Client: The target is a histidine kinase from Pseudonocardiaceae, and the binder is a nanobody, each numbered straight through from its first residue.
Target sequence: MTGFLRRTLRWINARPTRLRDPGAVFSQRREELEQVLHDGPALRASSLALELALISMSANDPSLRARIDTAQTGVQQMLDELRNLGERLYPPVLRSSGIESAVRTVAEKQRVLLTLDVLSGESDLITQSRACLLIADHLRSLRPGTAATVKVRGSRKFVRVSITHQVQDQPEPKRHWAVIRCG
Starting binder sequence: QVQLVESGGGLVQAGGSLRLSCAASESTSSFFALGWFRQAPGPEREFVATIIVRIGKAYYRNSVKGRFTISRDNAKNTVYLQMNNMKPEDTAVYYCAAARYYASVKAESYDYWGQGTQVTVSS

In silico complex, binder last:
């Protein structure tokens, strides 16, 4: 009885799980929302942070400077929150440096021990964004310290993603996959 | 991979002028801010100037305000620092920096950096 249940549960847990492709529309919406954060509140908070810092440098009254420094700390915390939210919506590194750099950045922030192997052909940026968001969202669900292997294989028609990682207290790694149609 | 390459550093006499350039490997419009920092002998990199790309507003360290001007040429993907009425205390390695998401006077808010160019102001 115990062996049957354990074998059945192990089989269920060992099966590769399909990750959902967010689709082009939802991926584009996440990019647009990140742009709204970038062009709106991040711009205003950065301008405020710069003005406060410059005012602090010219202030002679120690009690005024202390109040300005407190406000500066609050604005800096807001900027950190905005950066974190923006990166979770759409990693900006993806646009400038590609999927490999974006995935590594997410893994570093999540403290995932990443092995990354990307052989993507000439897939377009929209397809790369879908793959990147899918991988990033999954990596963010992992516990810090998890070792994970991510493989990306691309053609002009499809991008295949596989993610394999260890699960605490289980000998078998968990496997995930997706196929994203280009276009 | 964003690359920033500074040029225009060198030796100048006190009271003189020097113009630094920083060429970016991608459009400067893709950044939130572009700026200049400097490091003299000592432990920290000092804020000099930054420009917020979308609104074109520039911010300066108080000790250089009125003497230095940051500007950009979007067509050439280049940011400039025009340094006038230079003083010996302006001697430093000058670094170009770019921020993708937000900027402040702290170096940590800038994501990309050049290799630096030496500026020396003699008496």
């Amino acid at each position: 009885m115990t062996g049957f249940l354990r074998r059945t549960l192990r089989w269920i847990n060992a099966r590769p799980t399909r990750l959902r492709d967010p689709g082009a529309v939802f991926s584009q919406r996440r990019e647009e929302l990140e742009q709204v954060l970038h062009d709106g509140p991040a711009l205003r908070a950065s301008s405020l942070a710069l003005e406060l810092a410059l005012i602090s440098m010219s202030a002679n009254d120690p009690s005024l400077r202390a109040r300005i420094d407190t406000a500066q700390t609050g604005v800096q915390q807001m900027l950190d929150e905005l950066r974190n939210l923006g990166e979770r919506l759409y990693p900006p590194v993806l646009r400038s440096s590609g999927i490999e750099s974006a995935v590594r950045t997410v893994a570093e922030k999540q403290r995932v021990l990443l092995t990354l192997d990307v052989l993507s052909g000439e897939s377009d940026l929209i397809t790369q964004s879908r793959a990147c968001l899918l991988i990033a969202d999954h990596l963010r669900s992992l516990r810090p310290g998890t070792a994970a292997t991510v493989k990306v294989r691309g053609s002009r028609k499809f991008v295949r993603v596989s993610i394999t990682h260890q699960v605490q207290d289980q000998p078998e790694p968990k496997r995930h996959w997706a196929v994203i149609r280009c276009g | 991979q964003v690359q920033l390459v500074e040029s225009g550093g060198g030796l100048v006499q006190a009271g003189g002028s020097l113009r630094l350039s920083c060429a970016a490997s991608e459009s400067t419009s893709s950044f939130f801010a572009l700026g200049w920092f400097r490091q003299a002998p000592g432990p920290e990199r000092e804020f000099v100037a930054t420009i917020i790309v979308r609104i074109g507003k520039a911010y300066y360290r108080n000790s250089v305000k009125g003497r230095f001007t940051i500007s950009r040429d979007n067509a050439k993907n280049t940011v400039y620092l025009q340094m006038n009425n230079m003083k010996p205390e302006d001697t430093a390695v000058y670094y170009c920096a770019a921020a993708r998401y937000y900027a402040s006077v702290k170096a940590e808010s800038y994501d990309y950096w050049g290799q630096g160019t030496q500026v020396t102001v003699s008496s």

Consultant: The structures and the outcomes are all computed; nothing has been measured at the bench, so every effect on binding is a model's prediction.

Client: Could Y59I+S109R give the binder a tighter hold on the target? Y59 is in CDR2 and S109 in CDR3.

Consultant: No, a looser hold is predicted, so the starting design stays the incumbent. In that design, binder Y59 lies against target L50, E51 and L54, while S109 has no steady partner. The model doesn't settle on a reliable placement for either new side chain. Isoleucine is greasy enough for the two leucines but lacks tyrosine's ring and hydroxyl, which may be part of the problem. With R109 arriving at the same time, the blame can't be assigned.

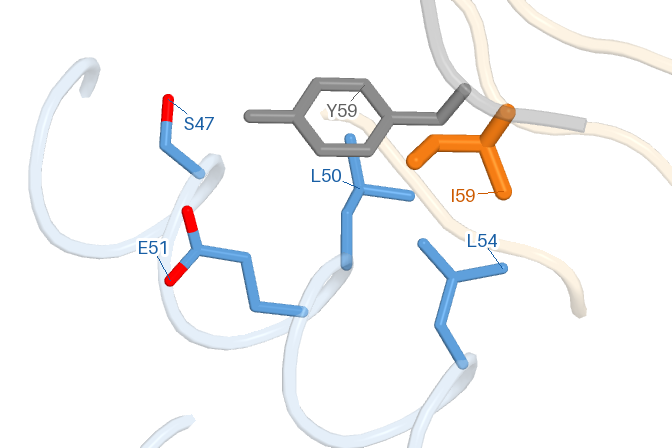
Close-up of Y59I, with the old side chain in gray, the new one in orange and target residues S47, L50, E51 and L54 in blue. In every panel, a dashed line is a polar contact in that particular model; some don't hold up in repeat predictions, and the text doesn't count them.

Client: Rate Y102F+S104T, both in CDR3, as a modification to the binder's binding.

Consultant: Neutral, most likely, on the model's ranking; the incumbent is kept. Y102 hydrogen-bonds to target Q76 and D80 and rests on L79 and R83. F102 has no hydroxyl, so those hydrogen bonds go, but it now also reaches A42 and L82. Position 104 brushes the target only lightly with either residue. Elsewhere, binder Y101 picks up a hydrogen bond to target E34. My inference is that greasy contact roughly pays for the lost polar contact.

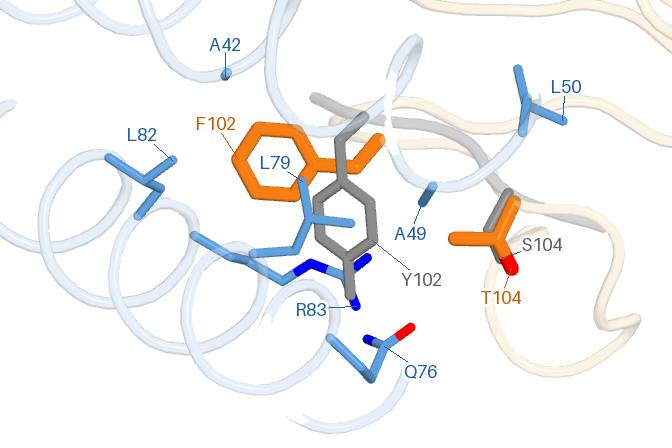
Close-up of Y102F and S104T, with target residues A42, A49, L50, Q76, L79, L82 and R83.

Client: How would I52L, in CDR2, change the binder's engagement with the target?

Consultant: It strengthens engagement, by prediction, and L52 is carried forward into a new incumbent. I52 sits against target L43 and L50. L52 keeps both and adds S47 between them in the sequence. Binder R54 now also touches L43, and V105 touches M57. The two side chains are equally greasy and alike in size, so the gain probably comes from leucine's different shape. This edit is made alone, so the credit is its own.

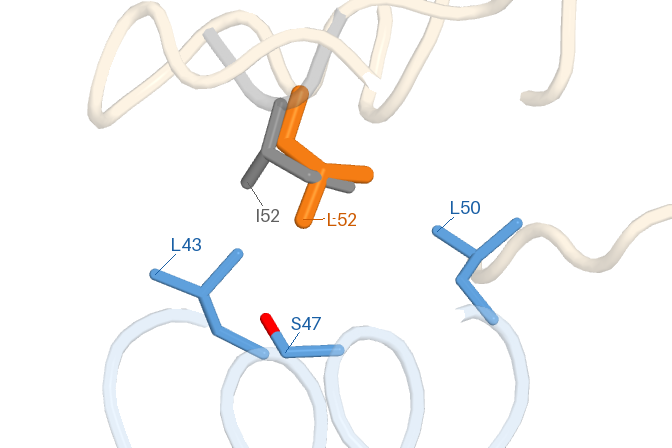
Close-up of I52L, with target residues L43, S47 and L50.

Client: Does the Y101L+Y102F variant retain less affinity for the target than the incumbent? Both edits are in CDR3.

Consultant: Yes, it retains less, according to the prediction, and the incumbent stands. Y101 lies against target R83 and P92; L101 keeps only R83. F102 still covers L79 and R83 but loses the hydrogen bonds to Q76 and D80. The newer contacts from R54 to L43 and from V105 to M57 disappear too. Leucine has neither an aromatic ring nor a hydroxyl, a likely handicap at 101. Y102F came out level in its earlier pairing, which points towards Y101L without proving it.

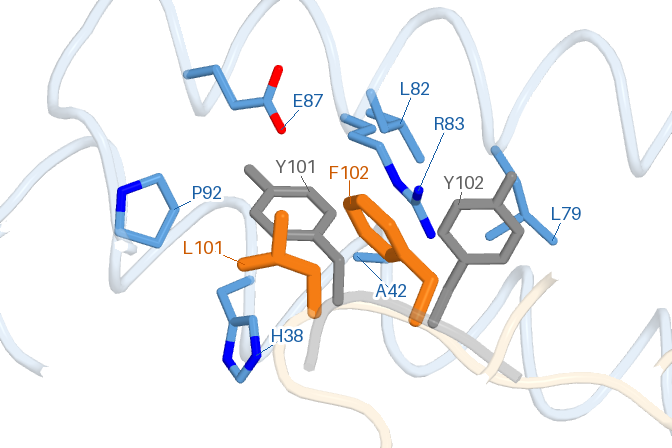
Close-up of Y101L and Y102F, with target residues H38, A42, L79, L82, R83, E87 and P92.

Client: Is L52G+Y102S an upgrade over the incumbent for binding?

Consultant: No, it's a steep downgrade in the model's ranking, and it is dropped. L52 covers target L43, S47 and L50, and Y102 reaches Q76, L79, D80 and R83. The variant gives no dependable placement at either position. Glycine has no side chain to cover the leucines, and serine is far smaller than tyrosine, so lost contact surface is a fair inference. How the damage divides between them is unknown.

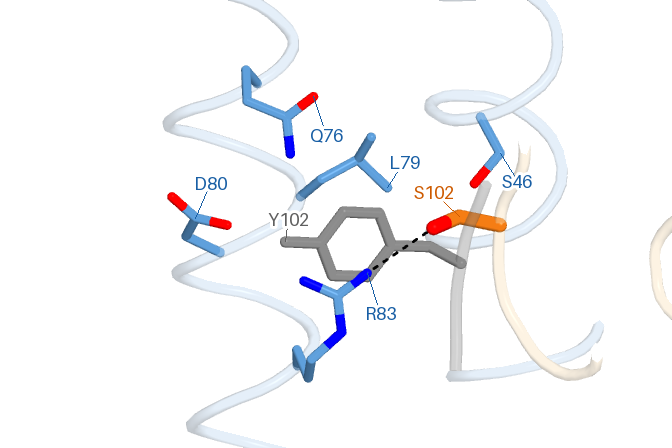
Close-up of Y102S, with target residues S46, Q76, L79, D80 and R83.

Client: Tag the L52W+A103Y variant with one of: better, worse, tie.

Consultant: Worse, and by a wide margin, as predicted; the incumbent remains. L52 is the residue resting on target L43, S47 and L50, while A103 in CDR3 only grazes S46 and L50. Neither replacement gets a trustworthy position. Both new side chains are much larger than the old ones, so crowding is a plausible cause, though the variant can't say at which position.

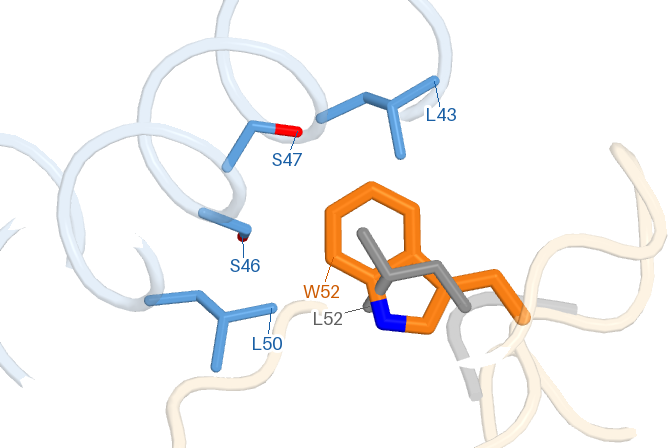
Close-up of L52W, with target residues L43, S46, S47 and L50.

Client: Could Y59K+Y102N give the binder a tighter hold on the target?

Consultant: No, a much looser hold is predicted, and neither edit is kept. In the incumbent, Y59 hydrogen-bonds to target S47 and lies along S47, L50, E51 and L54. Y102 bonds to Q76 and D80 and covers L79 and R83. The model is unsure where K59 and N102 go. Lysine's charge could suit E51, but both edits give up an aromatic ring beside target leucines, which may cost more. The two effects can't be separated.

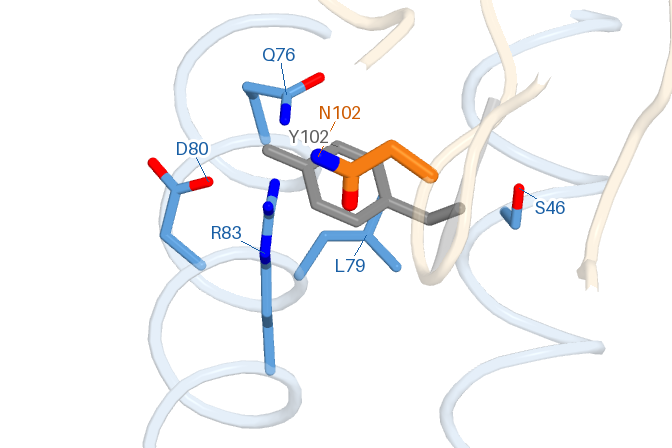
Close-up of Y102N, with target residues S46, Q76, L79, D80 and R83.

Client: Rate I55Y+Y101Q, one edit in CDR2 and one in CDR3, as a modification to the binder's binding.

Consultant: Harmful, most likely, on the prediction, so the incumbent is unchanged. Y55 keeps I55's contact with target L43 and adds S47. Q101 still touches R83 and P92, as Y101 does. The losses are elsewhere: R54 leaves L43, Y102 drops its hydrogen bond to Q76, and V105 leaves M57. Glutamine is polar but has no ring, which may make it a poorer fit than tyrosine, though the local contacts alone don't show why the pair falls behind.

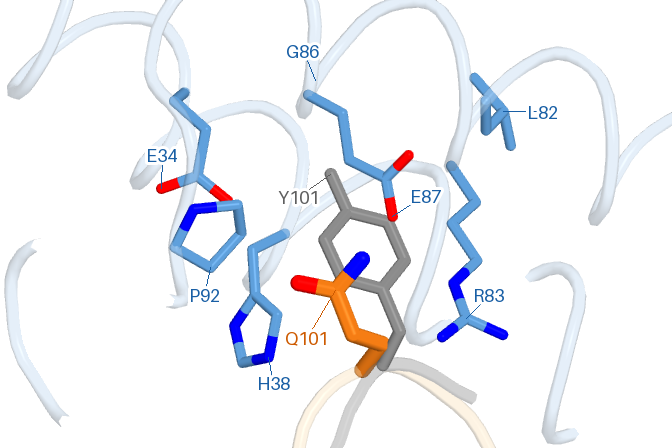
Close-up of Y101Q, with target residues E34, H38, L82, R83, G86, E87 and P92.

Client: How would L52V+Y59F, both in CDR2, change the binder's engagement with the target?

Consultant: It weakens engagement, by prediction, and the incumbent holds its place. V52 only skims target L43, S47 and L50, where L52 makes firm contact. F59 stays against S47, L50, E51 and L54 but loses the hydrogen bond to S47. F47 and V105 gain contact with L54, while F32 leaves H38 and A42 and Y102 loses its bond to D80. Valine is shorter than leucine and phenylalanine lacks the hydroxyl, so each edit may contribute.

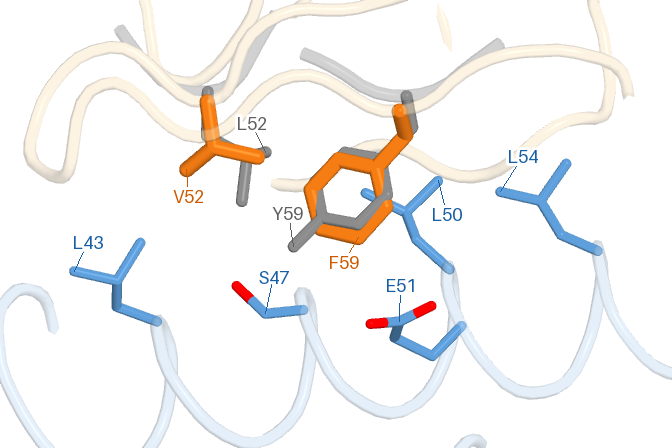
Close-up of Y59F and L52V, with target residues L43, S47, L50, E51 and L54.

Client: Does the L52Y variant retain less affinity for the target than the incumbent?

Consultant: Yes, it retains less in the model's estimate, and L52 stays. The contacts don't explain this. Y52 still covers target L43, S47 and L50, adds S46, and hydrogen-bonds to both the side chain and the backbone of S46. On paper that looks richer than leucine. Since this is a single edit, the verdict belongs to tyrosine at 52: more contacts don't guarantee a better predicted binder.

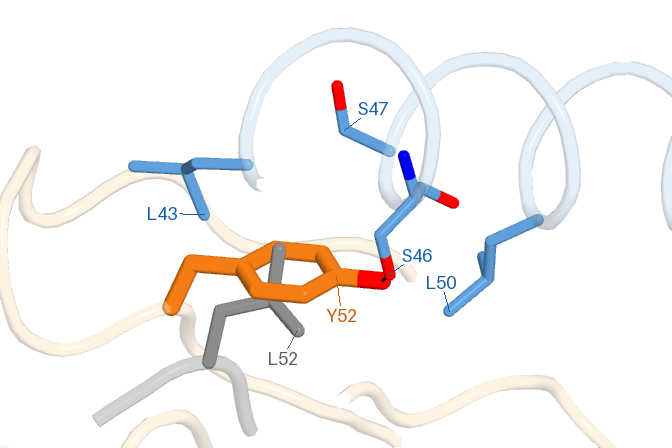
Close-up of L52Y, with target residues L43, S46, S47 and L50.

Client: Is F32Y+Y101S, in CDR1 and CDR3, an upgrade over the incumbent for binding?

Consultant: No, it's a downgrade, as predicted, and the incumbent continues. F32 lies on target H38, A42, L43 and S46; Y32 keeps all of these but S46. S101 stays on R83 and hydrogen-bonds to it, but P92 is left uncovered. V105 swaps M57 for L54, and I55 leaves L43. Serine is much smaller than tyrosine, so lost surface at 101 is a reasonable suspicion, with Y32's share unresolved.

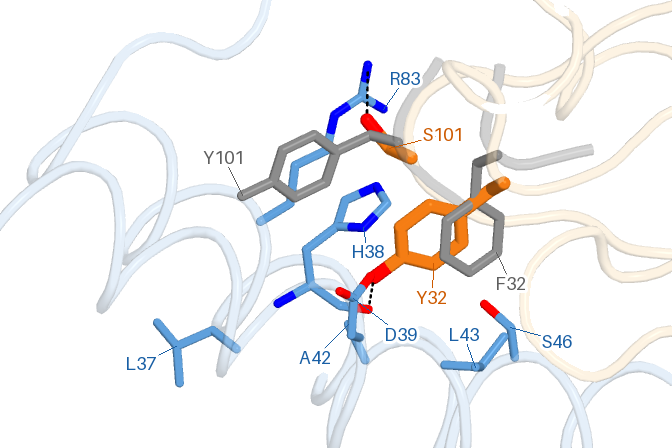
Close-up of F32Y and Y101S, with target residues L37, H38, D39, A42, L43, S46 and R83.

Client: Tag the F32M+Y102G variant with one of: better, worse, tie.

Consultant: Better, by prediction, so M32 and G102 join L52 in the new incumbent. M32 stays on target H38, A42 and L43, leaving S46. G102 gives up the hydrogen bonds to Q76 and D80 and most of the contact around them, now just grazing S46 and L79. Nearby, binder R100 reaches P92 and Y101 moves from P92 to A42, while I55 leaves L43. Methionine is greasy and suits L43, but the listed contacts don't fully account for the gain, and the credit is shared.

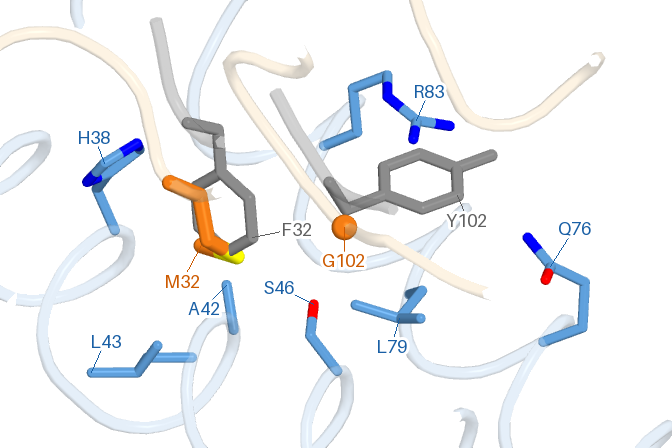
Close-up of F32M and Y102G, with target residues H38, A42, L43, S46, Q76, L79 and R83.

Client: Could R54K+I55L, both in CDR2, give the binder a tighter hold on the target?

Consultant: No, the hold stays similar in the prediction, and the incumbent keeps R54 and I55. K54 preserves the salt bridge to target D39 but no longer touches L43. L55 rests properly on L43, which I55 only grazes. L52 adds S46, and R100 trades P92 for a hydrogen bond to S96. Both lysine and arginine are positive, which fits an acidic D39 and may be why little changes.

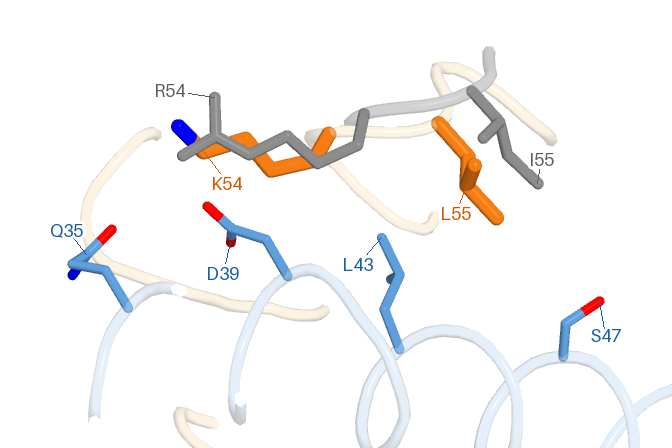
Close-up of R54K and I55L, with target residues Q35, D39, L43 and S47.

Client: Rate E26T+M32Y, both in CDR1, as a modification to the binder's binding.

Consultant: Harmful, most likely, and severely so in the model's ranking; M32 stays. Y32 gains hydrogen bonds to the S46 side chain and to the backbone of target A42 and L43, and it still touches H38 and L43. Against that, R100 loses its backbone hydrogen bond to H38 and its contact with P92. E26 only brushes S96, and T26 has no steady partner. Those losses may matter, but they hardly explain so large a drop.

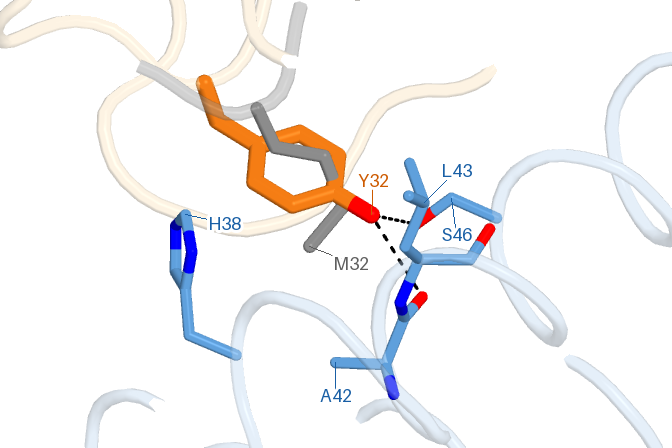
Close-up of M32Y, with target residues H38, A42, L43 and S46.

Client: How would Y101R, in CDR3, change the binder's engagement with the target?

Consultant: It weakens engagement, by prediction, and Y101 is retained. Y101 now hydrogen-bonds to target E34, lies against E34, H38, A42 and R83, and makes a backbone hydrogen bond to R83. R101 forms a salt bridge with E34 and reaches G86 and P92, but it leaves H38 and A42 and loses the backbone bond. The new charge pair apparently doesn't make up for the missing aromatic ring. With no other edit present, the loss is down to this one.

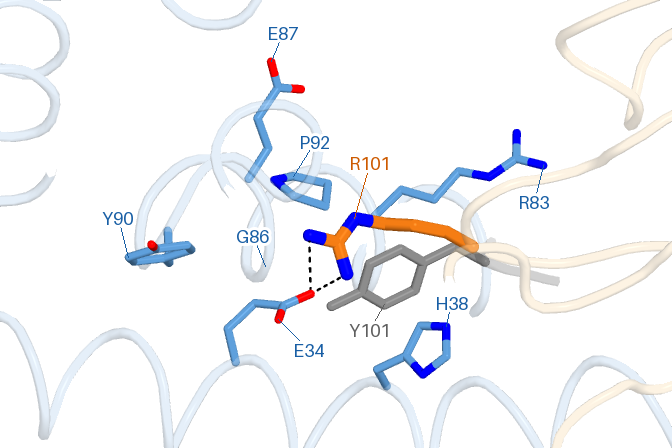
Close-up of Y101R, with target residues E34, H38, R83, G86, E87, Y90 and P92.

Client: Does the Y59E+Y101W variant retain less affinity for the target than the incumbent?

Consultant: Yes, it's predicted to retain less, so both tyrosines stay. E59 still touches target L50 and L54 but loses the hydrogen bond to S47 and puts a negative charge near E51, which is also negative. W101 spreads over L37, H38, A42, L82, R83 and G86 yet gives up the hydrogen bond to E34 and the backbone bond to R83. Binder K57 gains a bond to S47; A103 loses its backbone bond to S46. The like charges are a probable cost, but W101 may add its own.

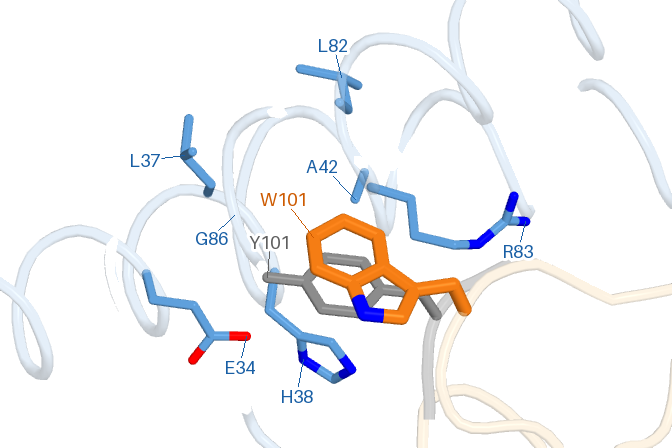
Close-up of Y101W, with target residues E34, L37, H38, A42, L82, R83 and G86.

Client: Is R100E+A103G, both in CDR3, an upgrade over the incumbent for binding?

Consultant: Yes, it's an upgrade, by prediction, and E100 and G103 are carried forward. E100 keeps the backbone hydrogen bond to target H38 and the contact with P92, and adds a hydrogen bond to S96. G103 loses A103's backbone bond to S46 and only grazes S46 and L50. Elsewhere, V2 meets S96, and Y101 extends to L37 and P92. A polar, hydrogen-bonding side chain plausibly suits S96, but the gain belongs to the pair.

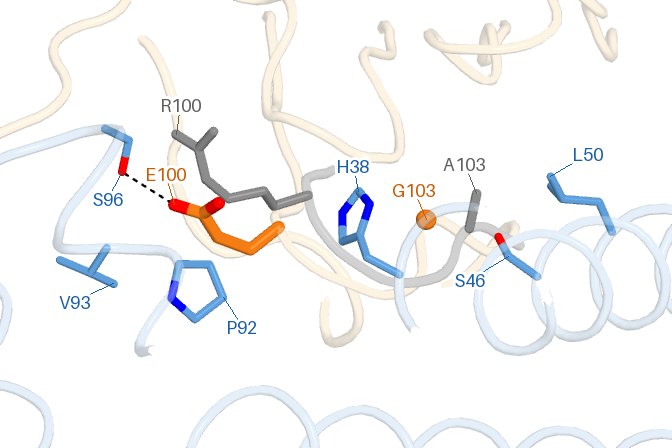
Close-up of R100E and A103G, with target residues H38, S46, L50, P92, V93 and S96.

Client: Tag the L52N+V105I variant with one of: better, worse, tie.

Consultant: Worse, and far so, as predicted; the incumbent is untouched. L52 covers target L43, S47 and L50. N52 keeps L43 and hydrogen-bonds to S47 but no longer covers L50. I105 stays on A53 just as V105 does, and Y101 adds contact with E34. Asparagine is polar where leucine meets greasy neighbours, a likely weakness, though I105 can't be cleared.

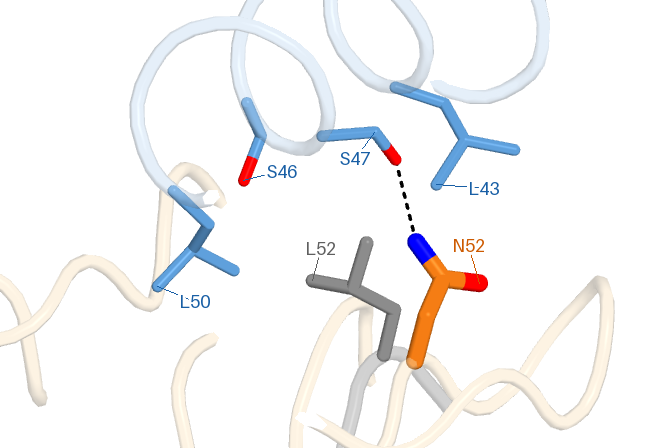
Close-up of L52N, with target residues L43, S46, S47 and L50.

Client: Which design stands as the overall best, and how does it compare with the start?

Consultant: It is the incumbent carrying F32M, I52L, R100E, Y102G and A103G, and it is predicted to bind far better than the start.
Final binder sequence: QVQLVESGGGLVQAGGSLRLSCAASESTSSFMALGWFRQAPGPEREFVATILVRIGKAYYRNSVKGRFTISRDNAKNTVYLQMNNMKPEDTAVYYCAAAEYGGSVKAESYDYWGQGTQVTVSS

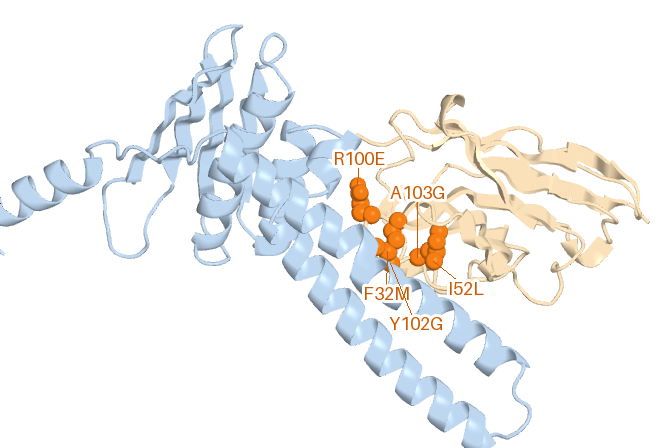
The whole final complex, with the target in pale blue, the binder in pale orange and the side chains that differ from the start as orange spheres.

Client: So what does this target want from a binder?

Consultant: The predictions favor a greasy, well-sized side chain at binder position 52, over target L43, S47 and L50. Leucine beats isoleucine on its own, and tyrosine loses on its own. Glycine, tryptophan, valine and asparagine all lose in pairs.

Keep tyrosine at 101, among target E34, H38, A42, R83 and P92. Arginine fails there alone, and leucine, glutamine, serine and tryptophan fail in company. None of them combines a ring with a hydroxyl, which is the likeliest common thread. Tyrosine at 59 looks similarly valuable beside S47, L50, E51 and L54: isoleucine, lysine, phenylalanine and glutamate all sit in losing variants, though never alone.

Put a positive charge at 54 for target D39; arginine is in the best design, and lysine holds level alongside I55L. At 32, methionine against H38, A42 and L43 belongs to a winning pair, whereas tyrosine appears only in losing ones. At 100, glutamate is favored with A103G, possibly through S96.

Position 102 is less clear. Its tyrosine makes good-looking hydrogen bonds, yet glycine does well there alongside F32M, while serine and asparagine sit in badly losing pairs. At 103, glycine is acceptable in a winning pair, and tyrosine is in a losing one.

Avoid polar or oversized replacements at 52, a negative charge at 59 near E51, and trading away Y101 for a new salt bridge. And don't judge an edit by its added contacts alone: L52Y gains hydrogen bonds and is still predicted to bind less well.